Designing a minibinder against an Aha1-like protein from Jiangellaceae

The target is the Activator of Hsp90 ATPase homologue 1/2-like C-terminal domain-containing protein from Jiangellaceae, or possibly one domain of it. Its site combines a hydrophobic patch, surrounding loops and a helix bearing acidic side chains.

Target sequence: MVESSTPDATTAVVSVVVDADPDDVFPMFTEPRGLAGWFWPASFAAIYEVDPRAGGRFTFRTAGLAAGHNVSIRGLFGEVRRPRLITYIWAWDGDSAPASRVTVRLSPSDEGGTSVVVTHSHNPTEEQRDDHLKAWHESLSRLADHLAIG

Starting binder, 94 residues: SEAIRRLAARNQRRYEAFQAEEFAKFRREFERKLNRLQAELKRQGDREPLAPDDPLYGKIPAPDIFRIAMQVHRGVQAKLDAFRAELDGEVARA

Computed backbone of the complex, before any changes:
Amino acid sequence: MVESSTPDATTAVVSVVVDADPDDVFPMFTEPRGLAGWFWPASFAAIYEVDPRAGGRFTFRTAGLAAGHNVSIRGLFGEVRRPRLITYIWAWDGDSAPASRVTVRLSPSDEGGTSVVVTHSHNPTEEQRDDHLKAWHESLSRLADHLAIG
Amino acid sequence: SEAIRRLAARNQRRYEAFQAEEFAKFRREFERKLNRLQAELKRQGDREPLAPDDPLYGKIPAPDIFRIAMQVHRGVQAKLDAFRAELDGEVARA
């Protein structure tokens, strides 16, 4: 079950327990083929480019929306500590708003599997925070389903 | 049983065809909603015109494009889920 909260005006926290070990969950965030299984809806035909190391760049780009209306998230990895921690500097490409921050923490769950906790902080508006909260909730639900299928 | 396996295989093909139709509808509905938002932004800009060098001049911000895409996706996903449940029910009753 995916859990969501907004501890303050700029921060969304979303979490789920998934039926896989942290070593199997980590590539779902750091490999394009892993991300393609869950991150954005299949109808977006997204292309994922990641260099998962401190200071490495990433780009998540839609290709299945209307011509001229595809969008990209772009930024830098902060920390990449396999298999437990990934941090991002996160921005919409072409948007003048300040970048936000994402932290993904993986830890073994007491019930078996992995606790995945996403903290999306420094959102420039409550509206963007709420958009990210809802999107992460849906994405982590897809991640859990993806990993349960195997 | 072989009859159940054949029904499940046929229903998978039906689901895939339905999914393809719904993805085409997604693109049309997404464009329609974007055009409406762009028209609204233009009407607002006509009341308080933006300078041509303003970064928002004639543009829909990426977060707004994404929000619309997610709204339309949620509607499509609900239809896909409902159809899958119907097809799974047919197999379960076979």

The binder's first helix lies against target Ser43, Phe44 and the loop from Leu65 to His69. Its second helix covers target Trp40, Phe44, Val71 and Trp92 and reaches the acidic Glu127, Asp131 and Glu138. All structures and outcomes here are computed, and none is measured. Each step mutates the incumbent, the best binder so far.

Step 1. Problem: Binder Phe30, in the first helix, rests on target Leu65, Ala66 and His69, while binder Val76 makes no lasting contact. How do Phe30Leu and Val76Thr fare together? Solution: The calculation favors the pair, and both are kept. Leu30 touches only target Leu65, and binder Arg27 now meets target Gly64. A smaller side chain may let the helix settle against this loop, though neither mutation is tested alone.

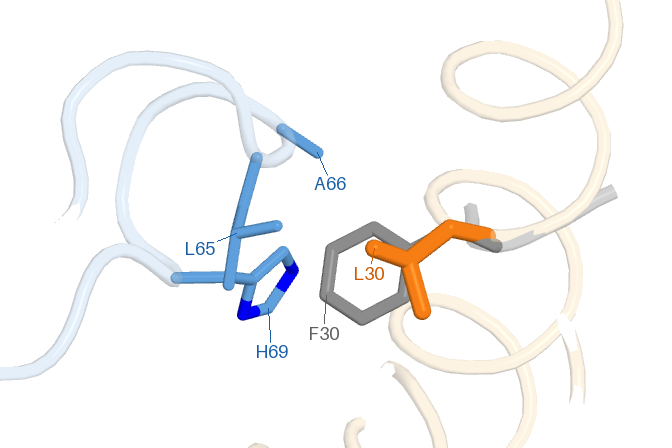
Phe30Leu beside target Leu65, Ala66 and His69, with the old side chain gray, the new one orange and target residues blue. Only one of the repeated predictions is pictured each time, with dashes for its possible hydrogen bonds; a bond that most other predictions lack is treated as absent in the text.

Step 2. Problem: In the second helix, binder Phe66 sits against target Trp40, Phe44, Trp92 and Ala135. What does Phe66Ile do? Solution: It makes little difference, and the incumbent stays. Ile66 keeps the aromatic partners and trades target Ala135 for Val71. Binder His73 gains a hydrogen bond to target Ser43, while contacts with target Glu127 and Gln128 disappear. A branched hydrophobic side chain seems sufficient here.

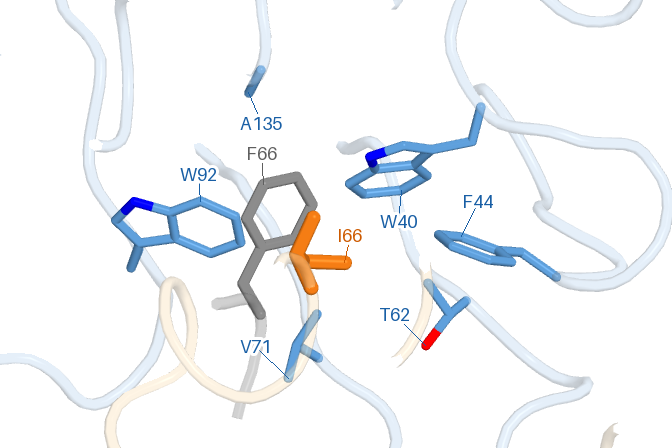
Phe66Ile among target Trp40, Phe44, Val71, Trp92 and Ala135.

Step 3. Problem: Binder Phe26 lies on target Ser43, Phe44 and Leu65, binder Ala62 on target Val71 and Trp92, and binder Phe66 in the aromatic patch. What follows from Phe26Met, Ala62Trp and Phe66Lys? Solution: The set is strongly disfavored by the calculation and is dropped. No reliable bound structure emerges. Burying a lysine or crowding in a tryptophan could be responsible, as could losing the ring at position 26.

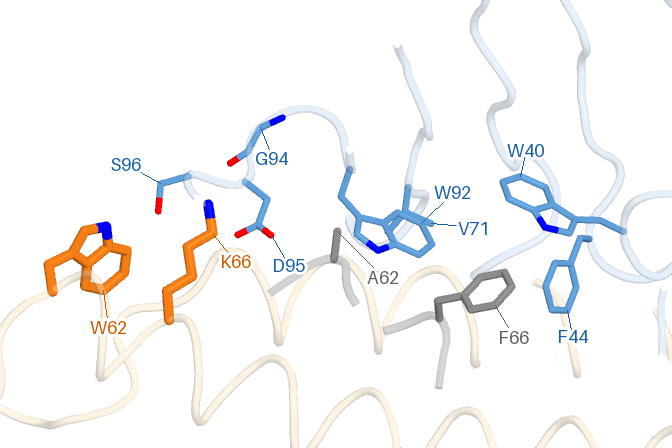
Phe66Lys and Ala62Trp laid onto the incumbent's pose, near target Trp40, Phe44, Val71 and Trp92.

Step 4. Problem: Binder Glu31, in the first helix, touches target Ala66. Does Glu31Val matter? Solution: The result is about level, so the incumbent stands. Val31 touches the same alanine, suggesting that this contact needs no charge.

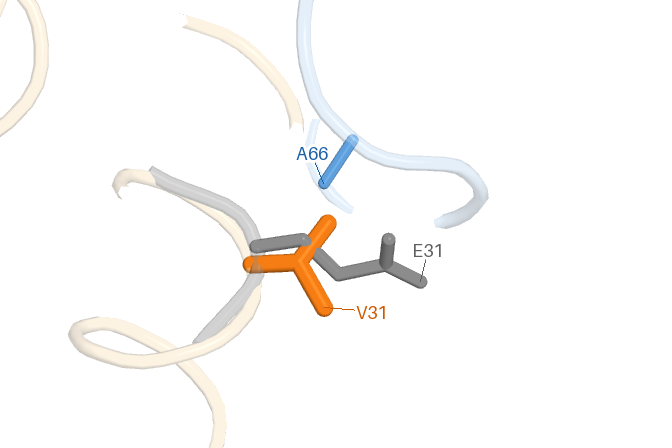
Glu31Val next to target Ala66.

Step 5. Problem: Binder Gln38 grazes target His69 from the first helix, and binder Ala82 has no stable partner on the target. What about Gln38Arg with Ala82Arg? Solution: The calculation has no clear preference, and neither is kept. Arg38 forms a hydrogen bond to target His69, while Arg82 remains unengaged. A peripheral hydrogen bond may do little more than replace one to water.

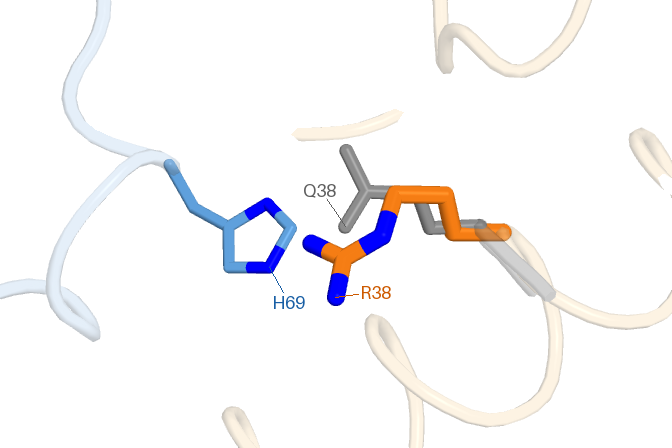
Gln38Arg next to target His69.

Step 6. Problem: Binder Phe23 covers target Ala42 and Ser43, binder Phe26 covers target Ser43, Phe44 and Leu65, and binder Arg74 forms a salt bridge with target Glu138. How do Phe23Val, Phe26Tyr and Arg74Val fare? Solution: This variant is disfavored by the calculation and set aside. Val23 loses steady contact, Tyr26 retains only target Ser43, and Val74 touches target Glu138 without pairing with its charge. Binder Arg27 switches from packing to a backbone hydrogen bond at target Gly64. Any of the losses could contribute.

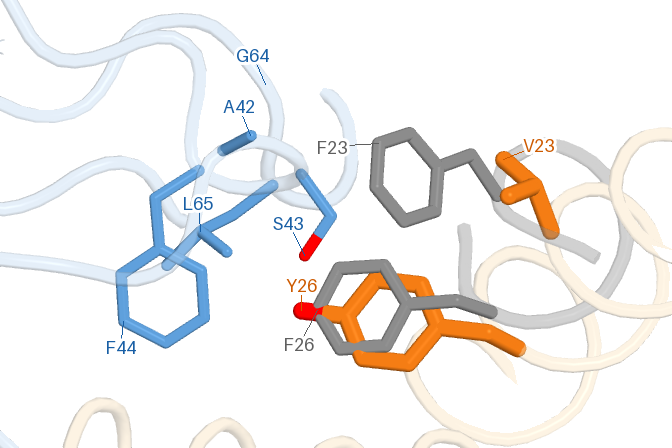
Phe26Tyr and Phe23Val beside target Ala42, Ser43, Phe44 and Leu65.

Step 7. Problem: Binder Phe26 meets target Ser43, Phe44 and Leu65, binder His73 leans on target Pro41, and binder Asp88 has no steady contact. What comes of Phe26Lys, His73Asn and Asp88Leu? Solution: The calculation strongly disfavors them, leaving the incumbent in place. The binder cannot be placed with confidence. Lysine facing hydrophobic side chains is a plausible cause, but it is not isolated.

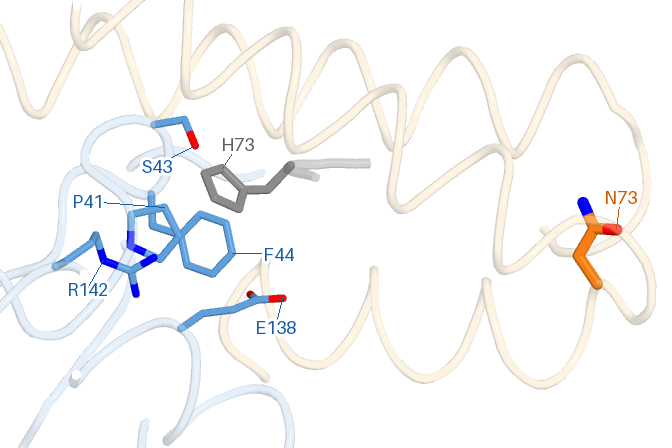
His73Asn laid onto the incumbent's pose, near target Pro41, Ser43 and Phe44.

Step 8. Problem: Binder Pro63 touches target Trp92 and Gln128, and binder Phe66 touches target Trp40, Phe44, Trp92 and Ala135. What do Pro63Asn and Phe66Val do? Solution: They roughly tie with the incumbent, which stays. Val66 reaches only target Trp92, and binder Arg67 loses its salt bridge to target Glu127. Binder Asp64 also nears the like-charged target Asp131. New hydrogen bonds, from binder Asn63 to target Asp131 and binder His73 to target Ser43, may compensate.

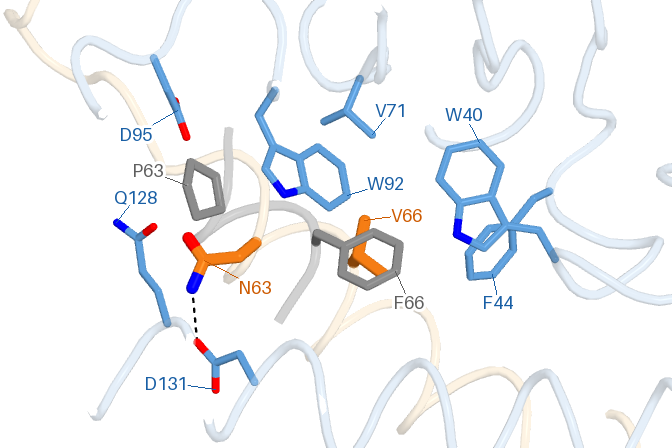
Phe66Val and Pro63Asn among target Trp40, Phe44, Trp92, Gln128 and Asp131.

Step 9. Problem: Binder Phe26 contacts target Ser43, Phe44 and Leu65, while binder Arg67 forms salt bridges with target Glu127 and Asp131. How do Phe26Tyr and Arg67Lys compare? Solution: Heavily disfavored by the calculation, the pair is discarded. Lys67 preserves the salt bridges, but Tyr26 again holds only target Ser43, and packing against target Ala42, Gly64, Glu127 and Gln128 is lost. The added hydroxyl may suit the hydrophobic surface poorly, although the lysine could share the blame.

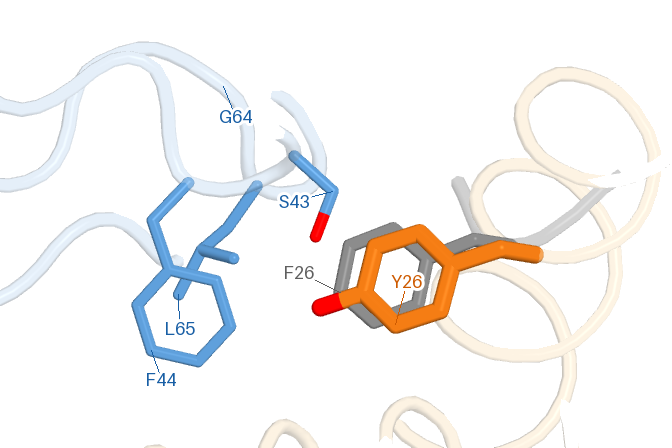
Phe26Tyr beside target Ser43, Phe44, Gly64 and Leu65.

Step 10. Problem: Early in the second helix, binder Ala62 meets target Val71 and Trp92, and binder Pro63 meets target Trp92 and Gln128. What is the effect of Ala62Val and Pro63Ile? Solution: The outcome is neutral, and the incumbent remains. The old partners persist, and Val62 adds packing and a backbone hydrogen bond with target Asp95. The contacts do not explain why this brings no gain.

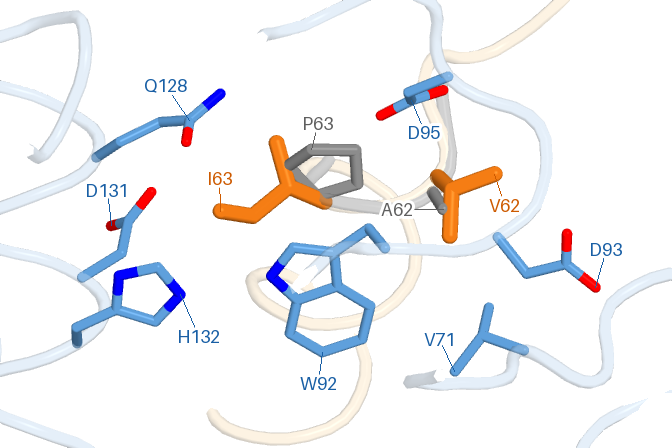
Ala62Val and Pro63Ile near target Val71, Trp92, Asp95 and Gln128.

Step 11. Problem: Binder Ile65 rests against target His69 and Val71. How does Ile65Val fare? Solution: It is neither favored nor disfavored, and is not adopted. Val65 keeps only target Val71, and contacts elsewhere with target Gln128 and Ala135 lapse. The lost contacts probably contribute little.

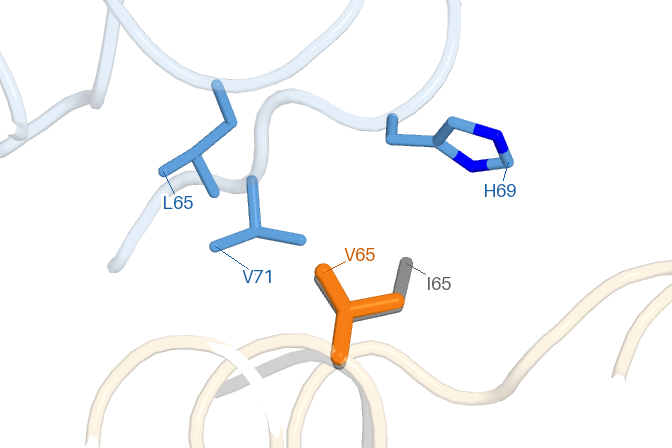
Ile65Val beside target Leu65, His69 and Val71.

Step 12. Problem: Binder His73, in the second helix, lies against target Pro41. What does His73Asn do alone? Solution: The mutation is favored by the calculation and joins the incumbent. Asn73 still touches target Pro41 and adds a hydrogen bond to target Ser43, though binder Phe66 and Arg74 lose some packing. The compact amide appears well matched to the serine hydroxyl. This suggests that the other mutations caused the setback in step 7.

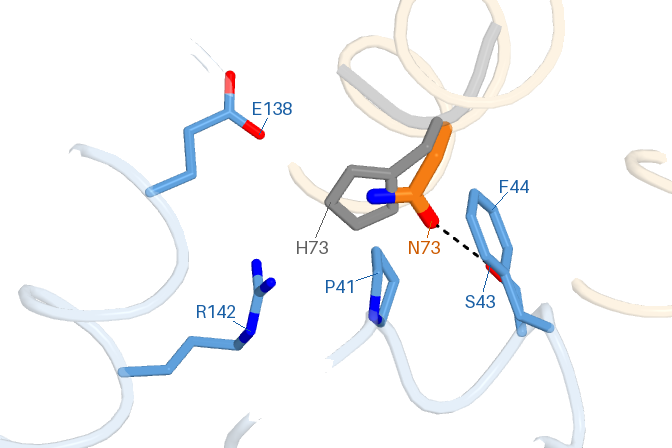
His73Asn near target Pro41, Ser43, Phe44 and Glu138.

Step 13. Problem: Binder Leu30 sits on target Leu65, while binder Gln38 and the binder's loop residue Ile60 only brush target His69. What follows from Leu30Arg, Gln38Asn and Ile60Leu? Solution: The calculation disfavors them by a wide margin, and none is kept. There is no dependable model of the complex. Putting a charge into a leucine-to-leucine contact is the likeliest cause, but the effects cannot be separated.

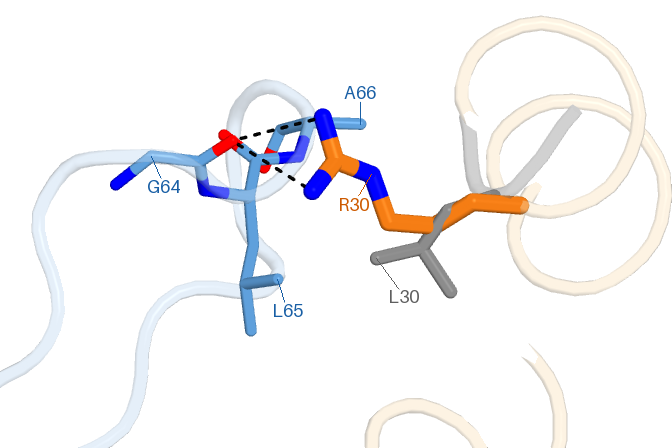
Leu30Arg beside target Gly64, Leu65 and Ala66.

Step 14. Problem: Binder Glu31 touches target Ala66, binder Pro49 lies in a loop without steady target contact, and binder Met70 meets target Pro41, Phe44 and Ala135. How do Glu31Gly, Pro49Gly and Met70Arg fare? Solution: Favored by the calculation, this variant becomes the incumbent. Arg70 gives up target Pro41, keeps Phe44 and Ala135, and forms a salt bridge with Glu138. Gly31 hardly reaches target Ala66, Gly49 stays unengaged, and binder Lys59 gains a hydrogen bond to the backbone of target Gly94. Arginine's nonpolar stem and charged tip plausibly suit this border between hydrophobic and acidic surfaces, though the gain belongs to the whole set.

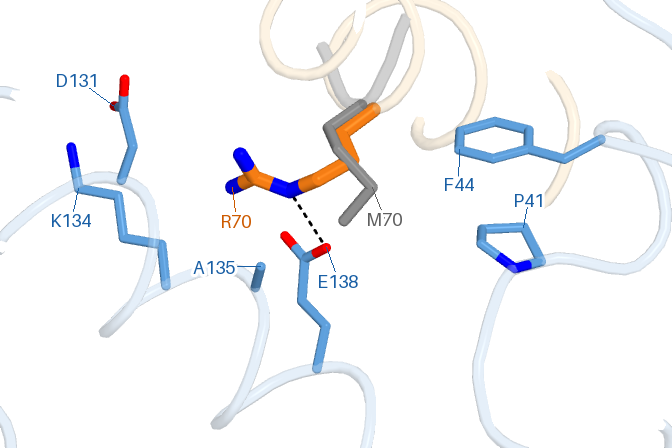
Met70Arg among target Pro41, Phe44, Ala135 and Glu138.

Step 15. Problem: Binder Phe23 covers target Ala42 and Ser43, and binder Gln44 makes no lasting contact. What do Phe23Asn and Gln44Glu do? Solution: The calculation disfavors the pair, so the incumbent holds. Asn23 touches only target Ser43, and binder Glu44 finds no partner. As in step 6, losing the ring over target Ala42 may be the cost.

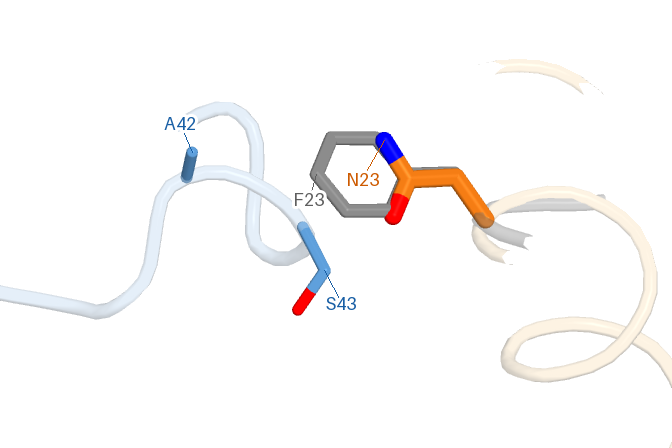
Phe23Asn beside target Ala42 and Ser43.

The best design is the incumbent from step 14, carrying Phe30Leu, Glu31Gly, Pro49Gly, Met70Arg, His73Asn and Val76Thr. The calculation strongly favors it over the start, and its interface is predicted with confidence.

Final sequence: SEAIRRLAARNQRRYEAFQAEEFAKFRRELGRKLNRLQAELKRQGDREGLAPDDPLYGKIPAPDIFRIARQVNRGTQAKLDAFRAELDGEVARA

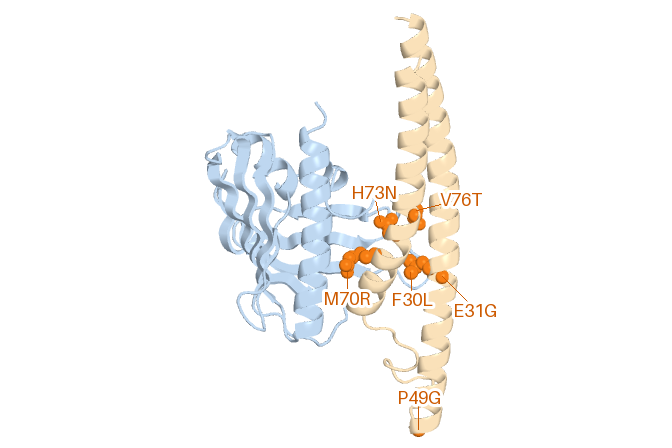
The final complex, with the target pale blue, the binder pale orange and side chains that differ from the start as orange spheres.

On the binder's first helix, the predictions favor a hydrophobic face: Phe23 over target Ala42 and Ser43, Phe26 over target Phe44 and Leu65, and Leu30 against target Leu65. On the second helix, nonpolar residues at 62, 65 and 66 cover the patch around target Val71 and Trp92, with some freedom in size. Around that patch, the predictions favor binder Asn73 hydrogen bonding to target Ser43, and a design with arginines at 67, 70 and 74 facing target Asp131 and Glu138. They argue against replacing binder Phe23 or Phe26, even with tyrosine at 26, and against positive charge at binder positions 26, 30 or 66, although each warning rests on combined mutations.